Student: What is the target, and where is its site?

Tutor: It is an HPr domain-containing protein from Fictibacillus, possibly just one domain of it. The modelled site spans two helical stretches, neighbouring strands and a short loop.

Student: The target sequence is: MKTYCFLQEKMNSRTISKLVHKANEFEECQIYFEFDNCQMNAKSMLSMSKLSGMAGLCCITAQGQDQQDALEGIREICAGKLV

The starting antibody Fv is: VH: QVQLQESGPGLVKPSQTLSLTCSFSGFSLSSGENAVGWIRQPSGKGLEWLAHIFRGDITRYNPSLKSRLTISKDTSKNQVSLKITSVTAADTAVYFCARANLYEVALDSWGQGTLVTVSS VL: DIQMTQSTSSLSASVGDRVTITCRASQSVNNNLNWYQQKPGKAVKLLIYWASRLQSGVPSRFSGSGSGTDYTLTISSLQQEDFATYFCQQVWSPAPTFGQGTKLEIK

The predicted pose of the binder on its target:
């Protein structure tokens, strides 16, 4: 299951940490971000820290148990960054 | 330019706490583009990641060692510290600190390393 | 945990040779892979990040390639200063891990 969001500005570390924490709540779901042909594991703070250097269109993928709830939780955290 | 220098005790007795300090210059942990990591290398062996510290005191630890590790920073001194509790001979290694460039997601500047020996 | 395997621990070569060092991950790391050079008495040096991107200041004779689980570092014409130990590192998983290293020795 995929969704897209447009990041108008670089994410700060606190927002990235919240995303990583939310993603780790879904133990049986793979979640990753894709931007500029780079894939980032949503459960890895180091991998996701690349978003601190990015703005623009991002693809978010969730595959597994509760994949819809995972994407909804991720979008809620991104909500202030999408506008 | 970016520089990092490790400082440590050289010799530590088993069961004690190993304390290491990384002094750095040429970058800031207040920026979201940088993190500092600790890596170790036992003699004649490979590299093992220990921990990272990010802006806002966000930390991540090697899960096999997490119960014994504490990473912290002192922003006023441009220093990062690592503590390893209850050391054994298995903790004998060269300890490196390095700057993680968070755009590259890589350790692009390393200190020269400091040897720590755990021995009676 | 993702295991990184460098199947060759030691490799002998001569100046001018083309050298290839391999790295295999126990699962896909999606190009989240770095290469480092280590020499005795010197700081570890980043060569390649994101599987194939050359770090600033690294000679163009170094290149990285691969995808999924299989990655390579290539030195197109070996120089005297390239005799060192080379490590791969994955940064995909929450716990980054290194390969055990490949020592490149003069023949």
């Amino acid at each position: 299951m995929k969704t897209y969001c447009f990041l108008q500005e670089k994410m700060n570390s606190r927002t990235i940490s919240k995303l990583v924490h939310k993603a780790n709540e879904f133990e049986e779901c793979q979640i990753y971000f894709e931007f500029d042909n780079c894939q980032m594991n949503a459960k890895s703070m180091l991998s996701m820290s690349k978003l601190s250097g990015m703005a623009g269109l991002c693809c978010i993928t969730a595959q597994g148990q509760d994949q819809q709830d995972a994407l909804e939780g991720i979008r809620e955290i991104c909500a202030g960054k999408l506008v | 330019q970016v520089q990092l220098q490790e400082s440590g005790p050289g010799l530590v007795k088993p069961s004690q706490t190993l304390s290491l300090t990384c002094s750095f210059s040429g970058f800031s942990l207040s920026s979201g583009e940088n993190a500092v990591g600790w890596i170790r290398q036992p003699s004649g062996k490979g590299l093992e990641w220990l921990a990272h510290i990010f802006r806002g005191d966000i930390t991540r630890y090697n899960p096999s060692l997490k119960s014994r590790l504490t990473i912290s920073k002192d922003t006023s001194k441009n220093q990062v510290s690592l503590k390893i509790t209850s050391v054994t001979a298995a903790d004998t290694a060269v300890y490196f600190c390095a700057r993680a460039n968070l755009y590259e997601v890589a350790l692009d500047s390393w200190g020269q390393g400091t040897l720590v020996t755990v021995s009676s | 945990d993702i295991q990184m395997t460098q199947s060759t621990s030691s490799l002998s070569a001569s100046v001018g040779d083309r050298v290839t060092i391999t790295c295999r991950a126990s699962q896909s790391v999606n190009n989240n892979l770095n290469w480092y050079q280590q020499k005795p008495g010197k700081a570890v040096k980043l060569l390649i990040y994101w599987a194939s991107r050359l770090q600033s200041g690294v000679p163009s004779r170094f290149s990285g390639s691969g995808s999924g689980t299989d990655y390579t570092l290539t030195i197109s014409s070996l120089q005297q200063e390239d005799f060192a130990t080379y490590f791969c590192q994955q940064v995909w998983s929450p716990a980054p891990t290194f390969g055990q290293g490949t020592k490149l020795e003069i023949k």

How should I read the results?

Tutor: All structures and effects come from computation, not experiment. Antibody residues are marked heavy or light and numbered sequentially along each chain; unmarked residues are the target's. Each candidate is made from the running best, initially the starting design.

Student: Heavy V105 in CDR-H3 rests against target L46 and K50. Would heavy V105I help or hurt the interaction?

Tutor: Hurt, by prediction. No reliable pose emerges, so the reason is uncertain, but there may be no room for isoleucine's extra carbon.

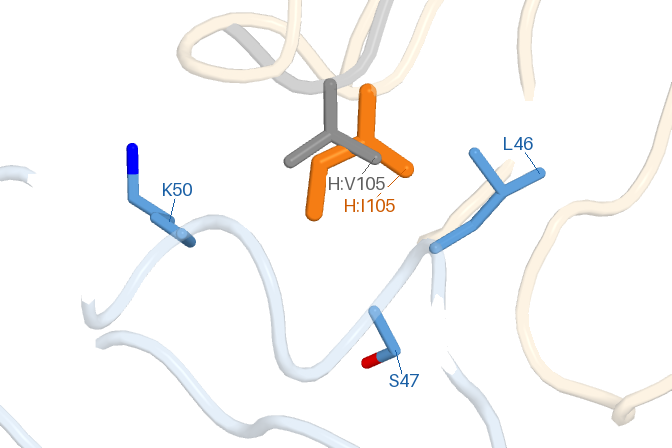
Heavy V105I near target L46, S47 and K50, with the old side chain gray, the new one orange and target residues blue. Throughout, dashed lines are the polar contacts of just the one model drawn; only those that persist from model to model count as bonds in the text.

Student: Heavy Y103 in CDR-H3 makes a backbone hydrogen bond to K50. Does heavy Y103F improve on the running best?

Tutor: No, predicted binding is on a par, so tyrosine stays. The bond survives, and heavy G56 gains a backbone bond to R14. The tyrosine hydroxyl appears to contribute little.

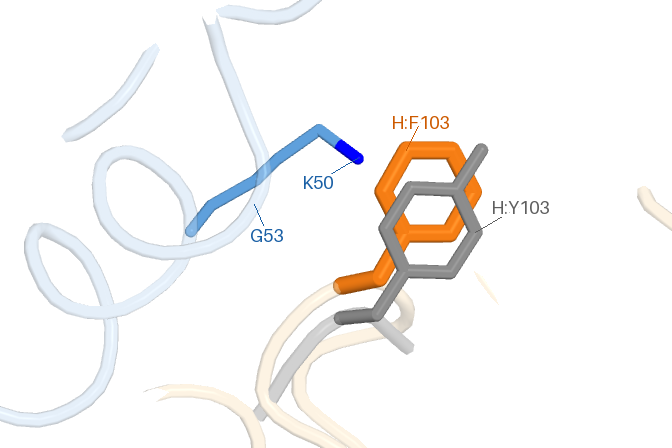
Heavy Y103F beside target K50 and G53.

Student: Heavy F54 in CDR-H2 lies against M45 and L46. How does heavy F54M look for binding?

Tutor: Poor; predicted binding deteriorates, and the complex cannot be modelled confidently. Flexible methionine may cover this hydrophobic patch less well than a flat ring.

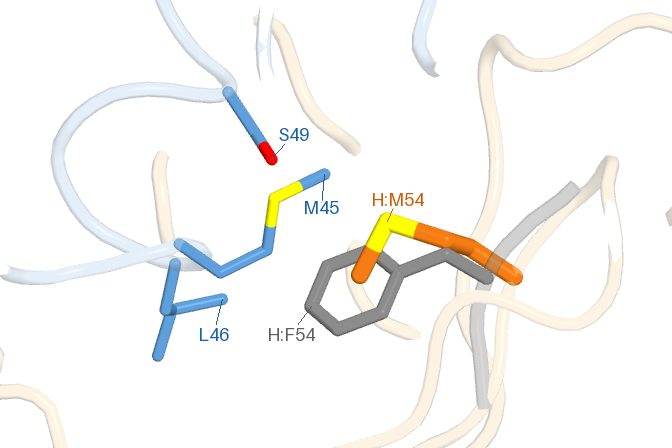
Heavy F54M laid onto the earlier pose, near target M45, L46 and S49.

Student: In CDR-L3, light V91 touches L46, while light W92 covers Y32, Q39, M40 and N41 and has a backbone bond to N41. Is light V91N+W92Y going to bind worse?

Tutor: Yes, it is expected to, and no dependable pose is found. A polar group beside L46 or a smaller ring over the strands could be responsible, but the two cannot be separated.

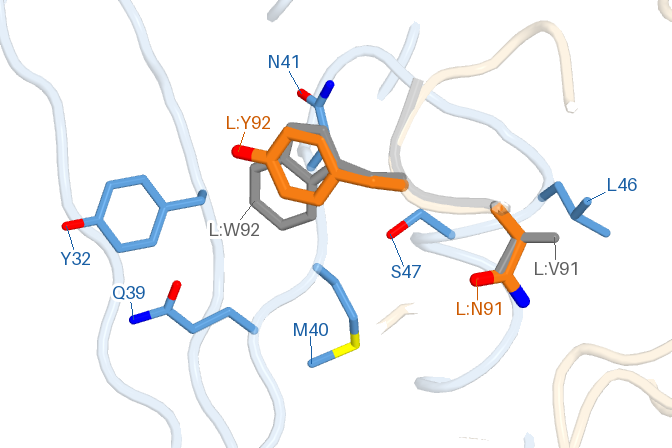
Light V91N+W92Y laid onto the earlier pose, with target Y32, Q39, M40, N41 and L46.

Student: In CDR-H2, heavy F54 contacts M45 and L46, and heavy R60 contacts M45. Would heavy F54Y+R60F help or hurt?

Tutor: Help, the prediction says, making this the running best. Heavy Y54 keeps only M45, while heavy F60 reaches V20 and H21 as well as M45. Heavy I58 trades M45 for R14, light N32 bonds to S47, and light V91 gains a backbone bond to S44. Heavy G32 loses its bond to S52, and light P94 its contact with S44.

Phenylalanine plausibly suits the largely nonpolar surface around V20 better than charged arginine, though neither substitution can be credited alone.

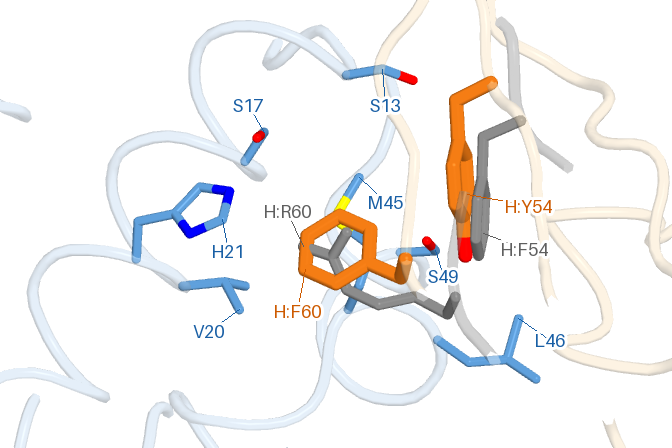
Heavy F54Y+R60F with target S17, V20, H21, M45 and L46.

Student: Light W92 still covers Y32 and Q39 through N41, now with backbone bonds to N41 and S44. Does light W92K improve binding?

Tutor: No, computed binding declines sharply, leaving no trustworthy pose. A narrow, charged lysine probably cannot replace the broad indole ring across those strands.

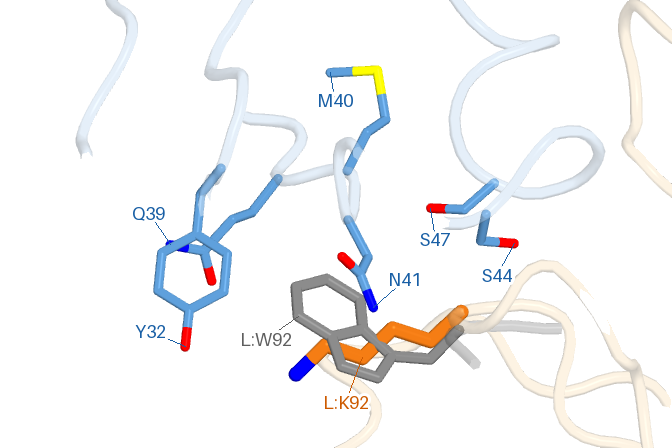
Light W92K laid onto the earlier pose, with target Y32, Q39, M40 and N41.

Student: Light V91 touches L46 and has backbone bonds to S44 and S47; light S93 also has one to S44. How does light V91Q+S93E look?

Tutor: Very poor; predicted binding deteriorates greatly, without a convincing pose. Longer polar side chains might disrupt this close backbone approach, though either substitution could be the cause.

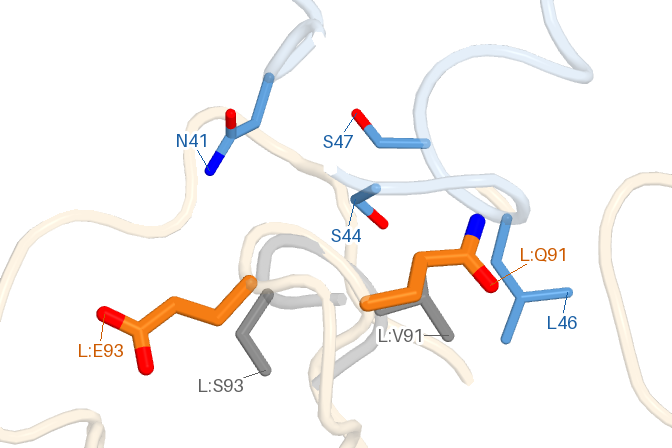
Light V91Q+S93E near target N41, S44, L46 and S47.

Student: Is light W92T, replacing that ring over Y32 and Q39 through N41, going to bind worse?

Tutor: Yes, far worse by prediction, with no reliable placement. Threonine and lysine both lose, as does the pair containing tyrosine, suggesting that tryptophan's large surface matters.

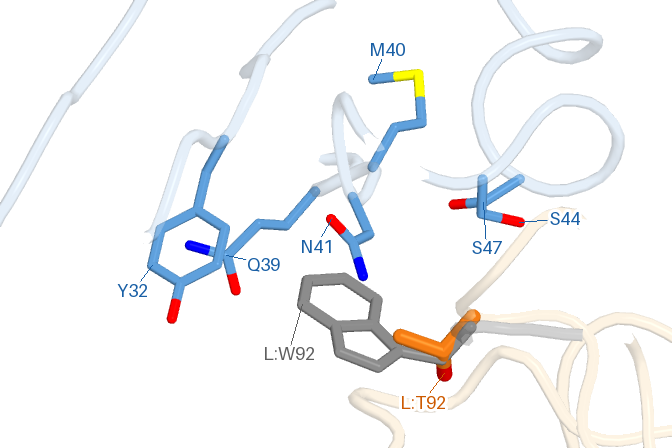
Light W92T laid onto the earlier pose, with target Y32, Q39, M40 and N41.

Student: Light S93 has that backbone bond to S44. Would light S93G help or hurt?

Tutor: It is predicted to help, and joins the running best. The same bond remains, so the contacts do not explain the gain. Glycine may let the loop adopt its shape with less strain.

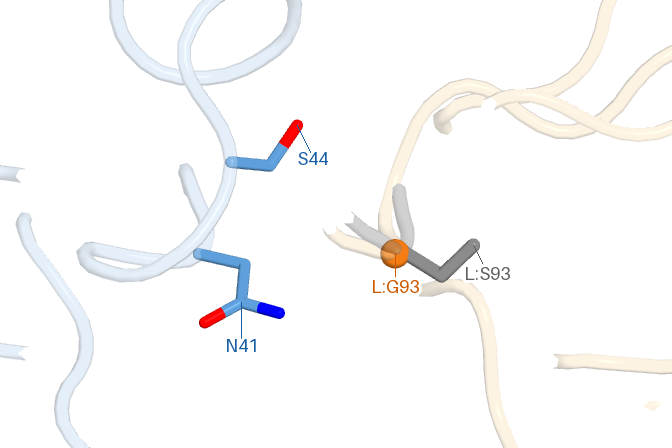
Light S93G beside target N41 and S44.

Student: Next door, light P94 leans on K43. Does light P94T improve binding?

Tutor: No, modelled binding declines steeply. Threonine only grazes N24, K43 and S44. Light N32 loses its bonds to Q39 and S47, and light R53 no longer sits near the similarly charged K50. Proline's rigidity may help position the light chain.

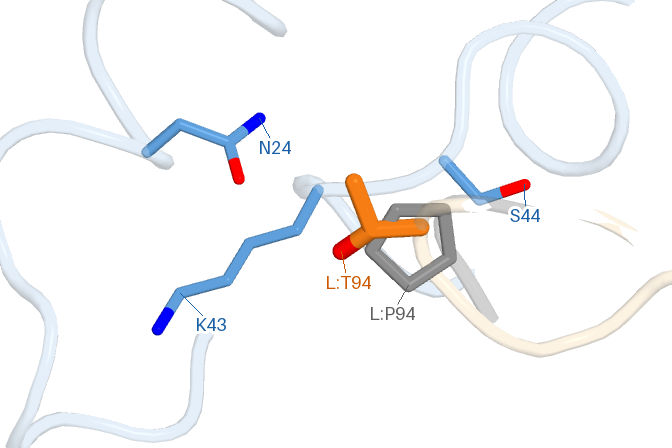
Light P94T near target N24, K43 and S44.

Student: Heavy L102 in CDR-H3 sits against S49. How does heavy L102I look?

Tutor: Very poor; expected binding falls a long way, and the pose is uncertain. Isoleucine is the same size but branches nearer the backbone, so shape probably matters here.

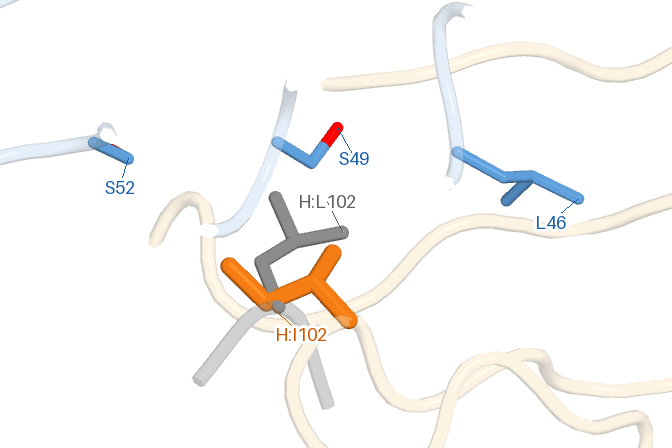
Heavy L102I near target L46, S49 and S52.

Student: Is light P94S, replacing the proline against K43, going to bind worse?

Tutor: Yes, much worse in the prediction. Serine still contacts K43, but light N32 again loses both bonds, and heavy Y103 loses its bond to K50. Both replacements point to proline, whose ring restricts the backbone, supporting contacts beyond its own.

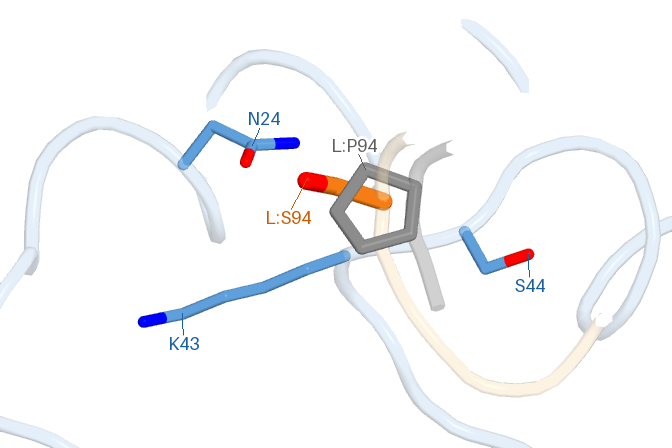
Light P94S near target N24, K43 and S44.

Student: Heavy H52 in CDR-H2 touches L46, and light N30 in CDR-L1 touches Q39. Would heavy H52Y + light N30Y help or hurt?

Tutor: Hurt, as computed. Both tyrosines keep those partners and heavy E33 gains contact with S52, but heavy Y103 loses its bond to K50. Added bulk at either position may shift the fit.

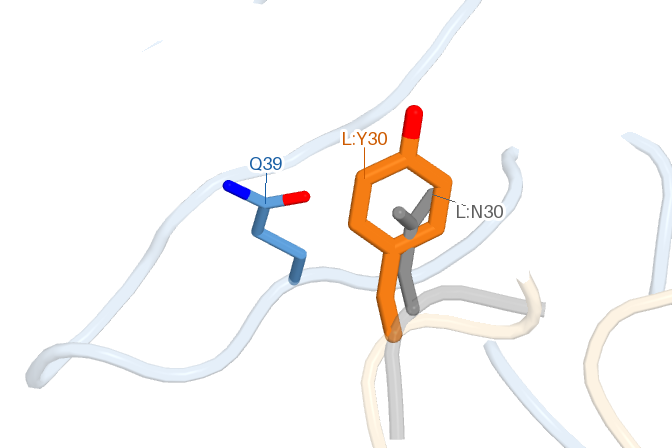
Light N30Y beside target Q39.

Student: Heavy L102 contacts S49. Does heavy L102K improve on the running best?

Tutor: No, predicted binding declines greatly, and no credible pose results. Partly burying a charge could be costly; together with isoleucine's result, this suggests a need for leucine's particular nonpolar shape.

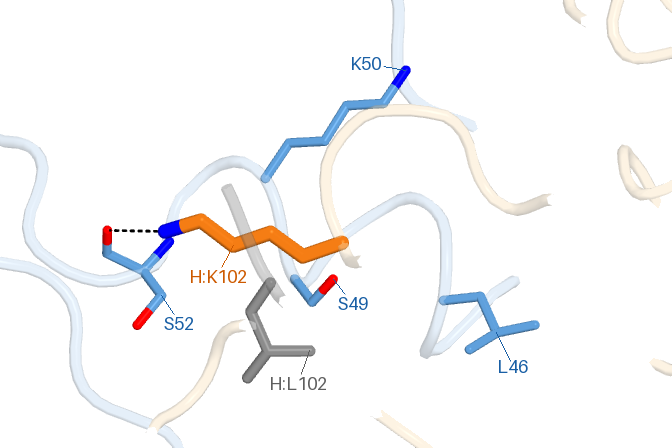
Heavy L102K near target L46, S49, K50 and S52.

Student: Heavy Y54 rests on M45, while light N32 in CDR-L1 bonds to S47 and the backbone of Q39. How does heavy Y54M + light N32L look?

Tutor: Very poor; computed binding drops sharply, with no settled pose. Leucine's side chain cannot make those hydrogen bonds, and methionine is already unfavorable at heavy 54 in the starting design. Both may contribute.

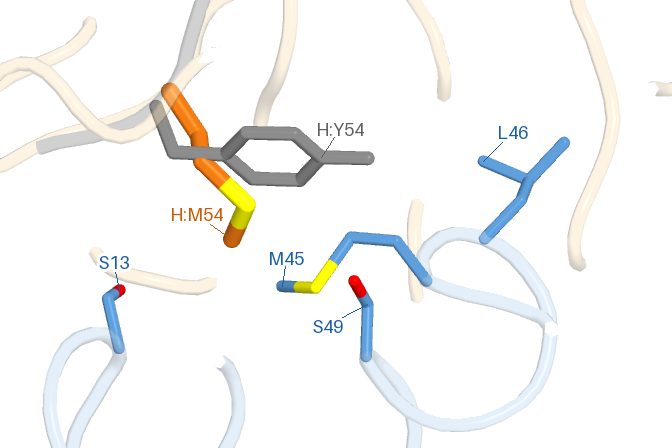
Heavy Y54M near target S13, M45, L46 and S49.

Student: Heavy I58 in CDR-H2 lies along S13, R14 and S17. Is heavy I58Q going to bind worse?

Tutor: Yes, worse by prediction. Glutamine hydrogen-bonds to S13 and still touches R14 and S17. The new bond may not repay the cost of stripping water from an amide.

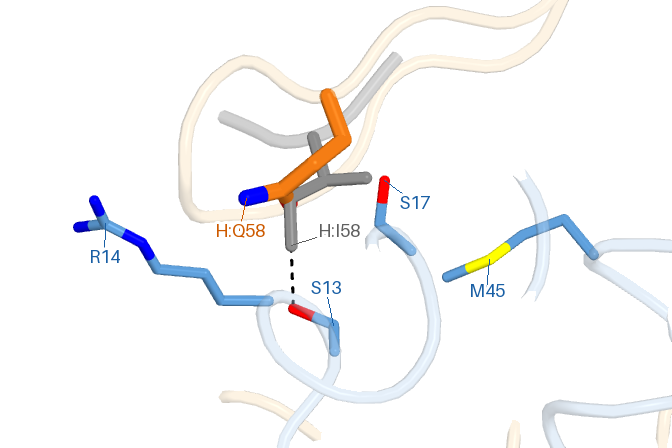
Heavy I58Q with target S13, R14, S17 and M45.

Student: Heavy R55 in CDR-H2 only brushes S13. Would heavy R55P help or hurt?

Tutor: Help, according to the prediction, so it is carried forward. Proline also just skims S13, while heavy I58 loses contact with S17 and light W92 its backbone bond to S44. These contacts do not explain the improvement. Proline may stiffen the loop, or removing a positive charge near the helix bearing R14 may help.

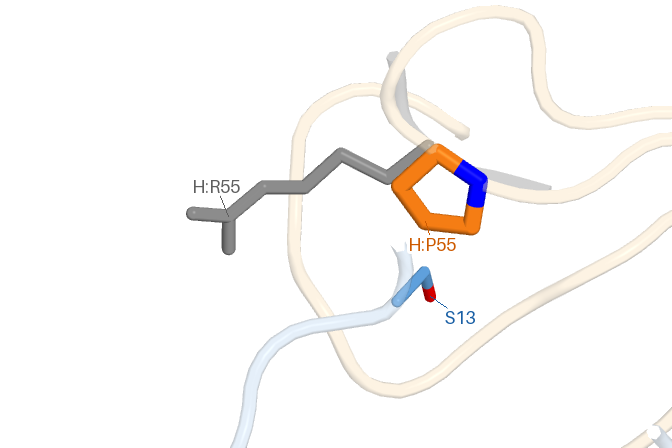
Heavy R55P beside target S13.

Student: Which design is best overall?

Tutor: The one with heavy F54Y+R55P+R60F and light S93G. It is predicted to bind far better than the start, with a confidently modelled interface.

Its sequence is: VH: QVQLQESGPGLVKPSQTLSLTCSFSGFSLSSGENAVGWIRQPSGKGLEWLAHIYPGDITFYNPSLKSRLTISKDTSKNQVSLKITSVTAADTAVYFCARANLYEVALDSWGQGTLVTVSS VL: DIQMTQSTSSLSASVGDRVTITCRASQSVNNNLNWYQQKPGKAVKLLIYWASRLQSGVPSRFSGSGSGTDYTLTISSLQQEDFATYFCQQVWGPAPTFGQGTKLEIK

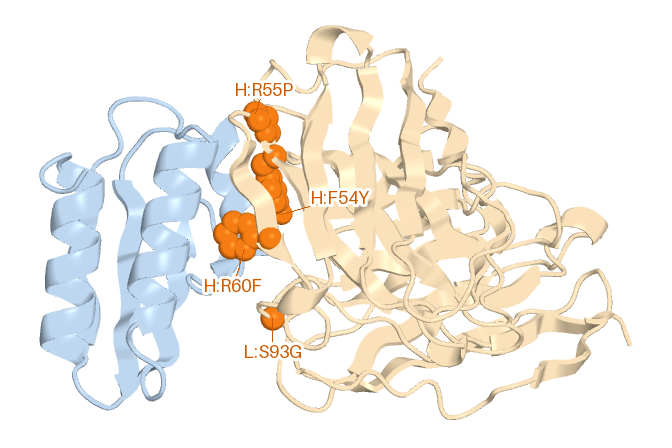
The final complex, with the target pale blue, the binder pale orange and side chains that differ from the start as orange spheres.

Student: What does this target want from a binder?

Tutor: The predictions favor close-fitting cover for M45 and L46, supplied by heavy H52, Y54, F60 and V105 and light V91. They favor rings at heavy 54 and 60, the latter extending to V20 and H21, and nonpolar shapes on the flanks: isoleucine at heavy 58 and leucine at heavy 102.

Across the strands, they favor the broad ring of light W92, with light N32 bonding to Q39 and S47. Loop shape also seems to count, with glycine preferred at light 93 and proline at light 94 and heavy 55.

They argue against shrinking light W92, replacing light P94 with small polar residues, or putting methionine at heavy 54, glutamine at heavy 58 or lysine at heavy 102. Even a conservative change to isoleucine at heavy 102 or 105 is predicted to weaken binding.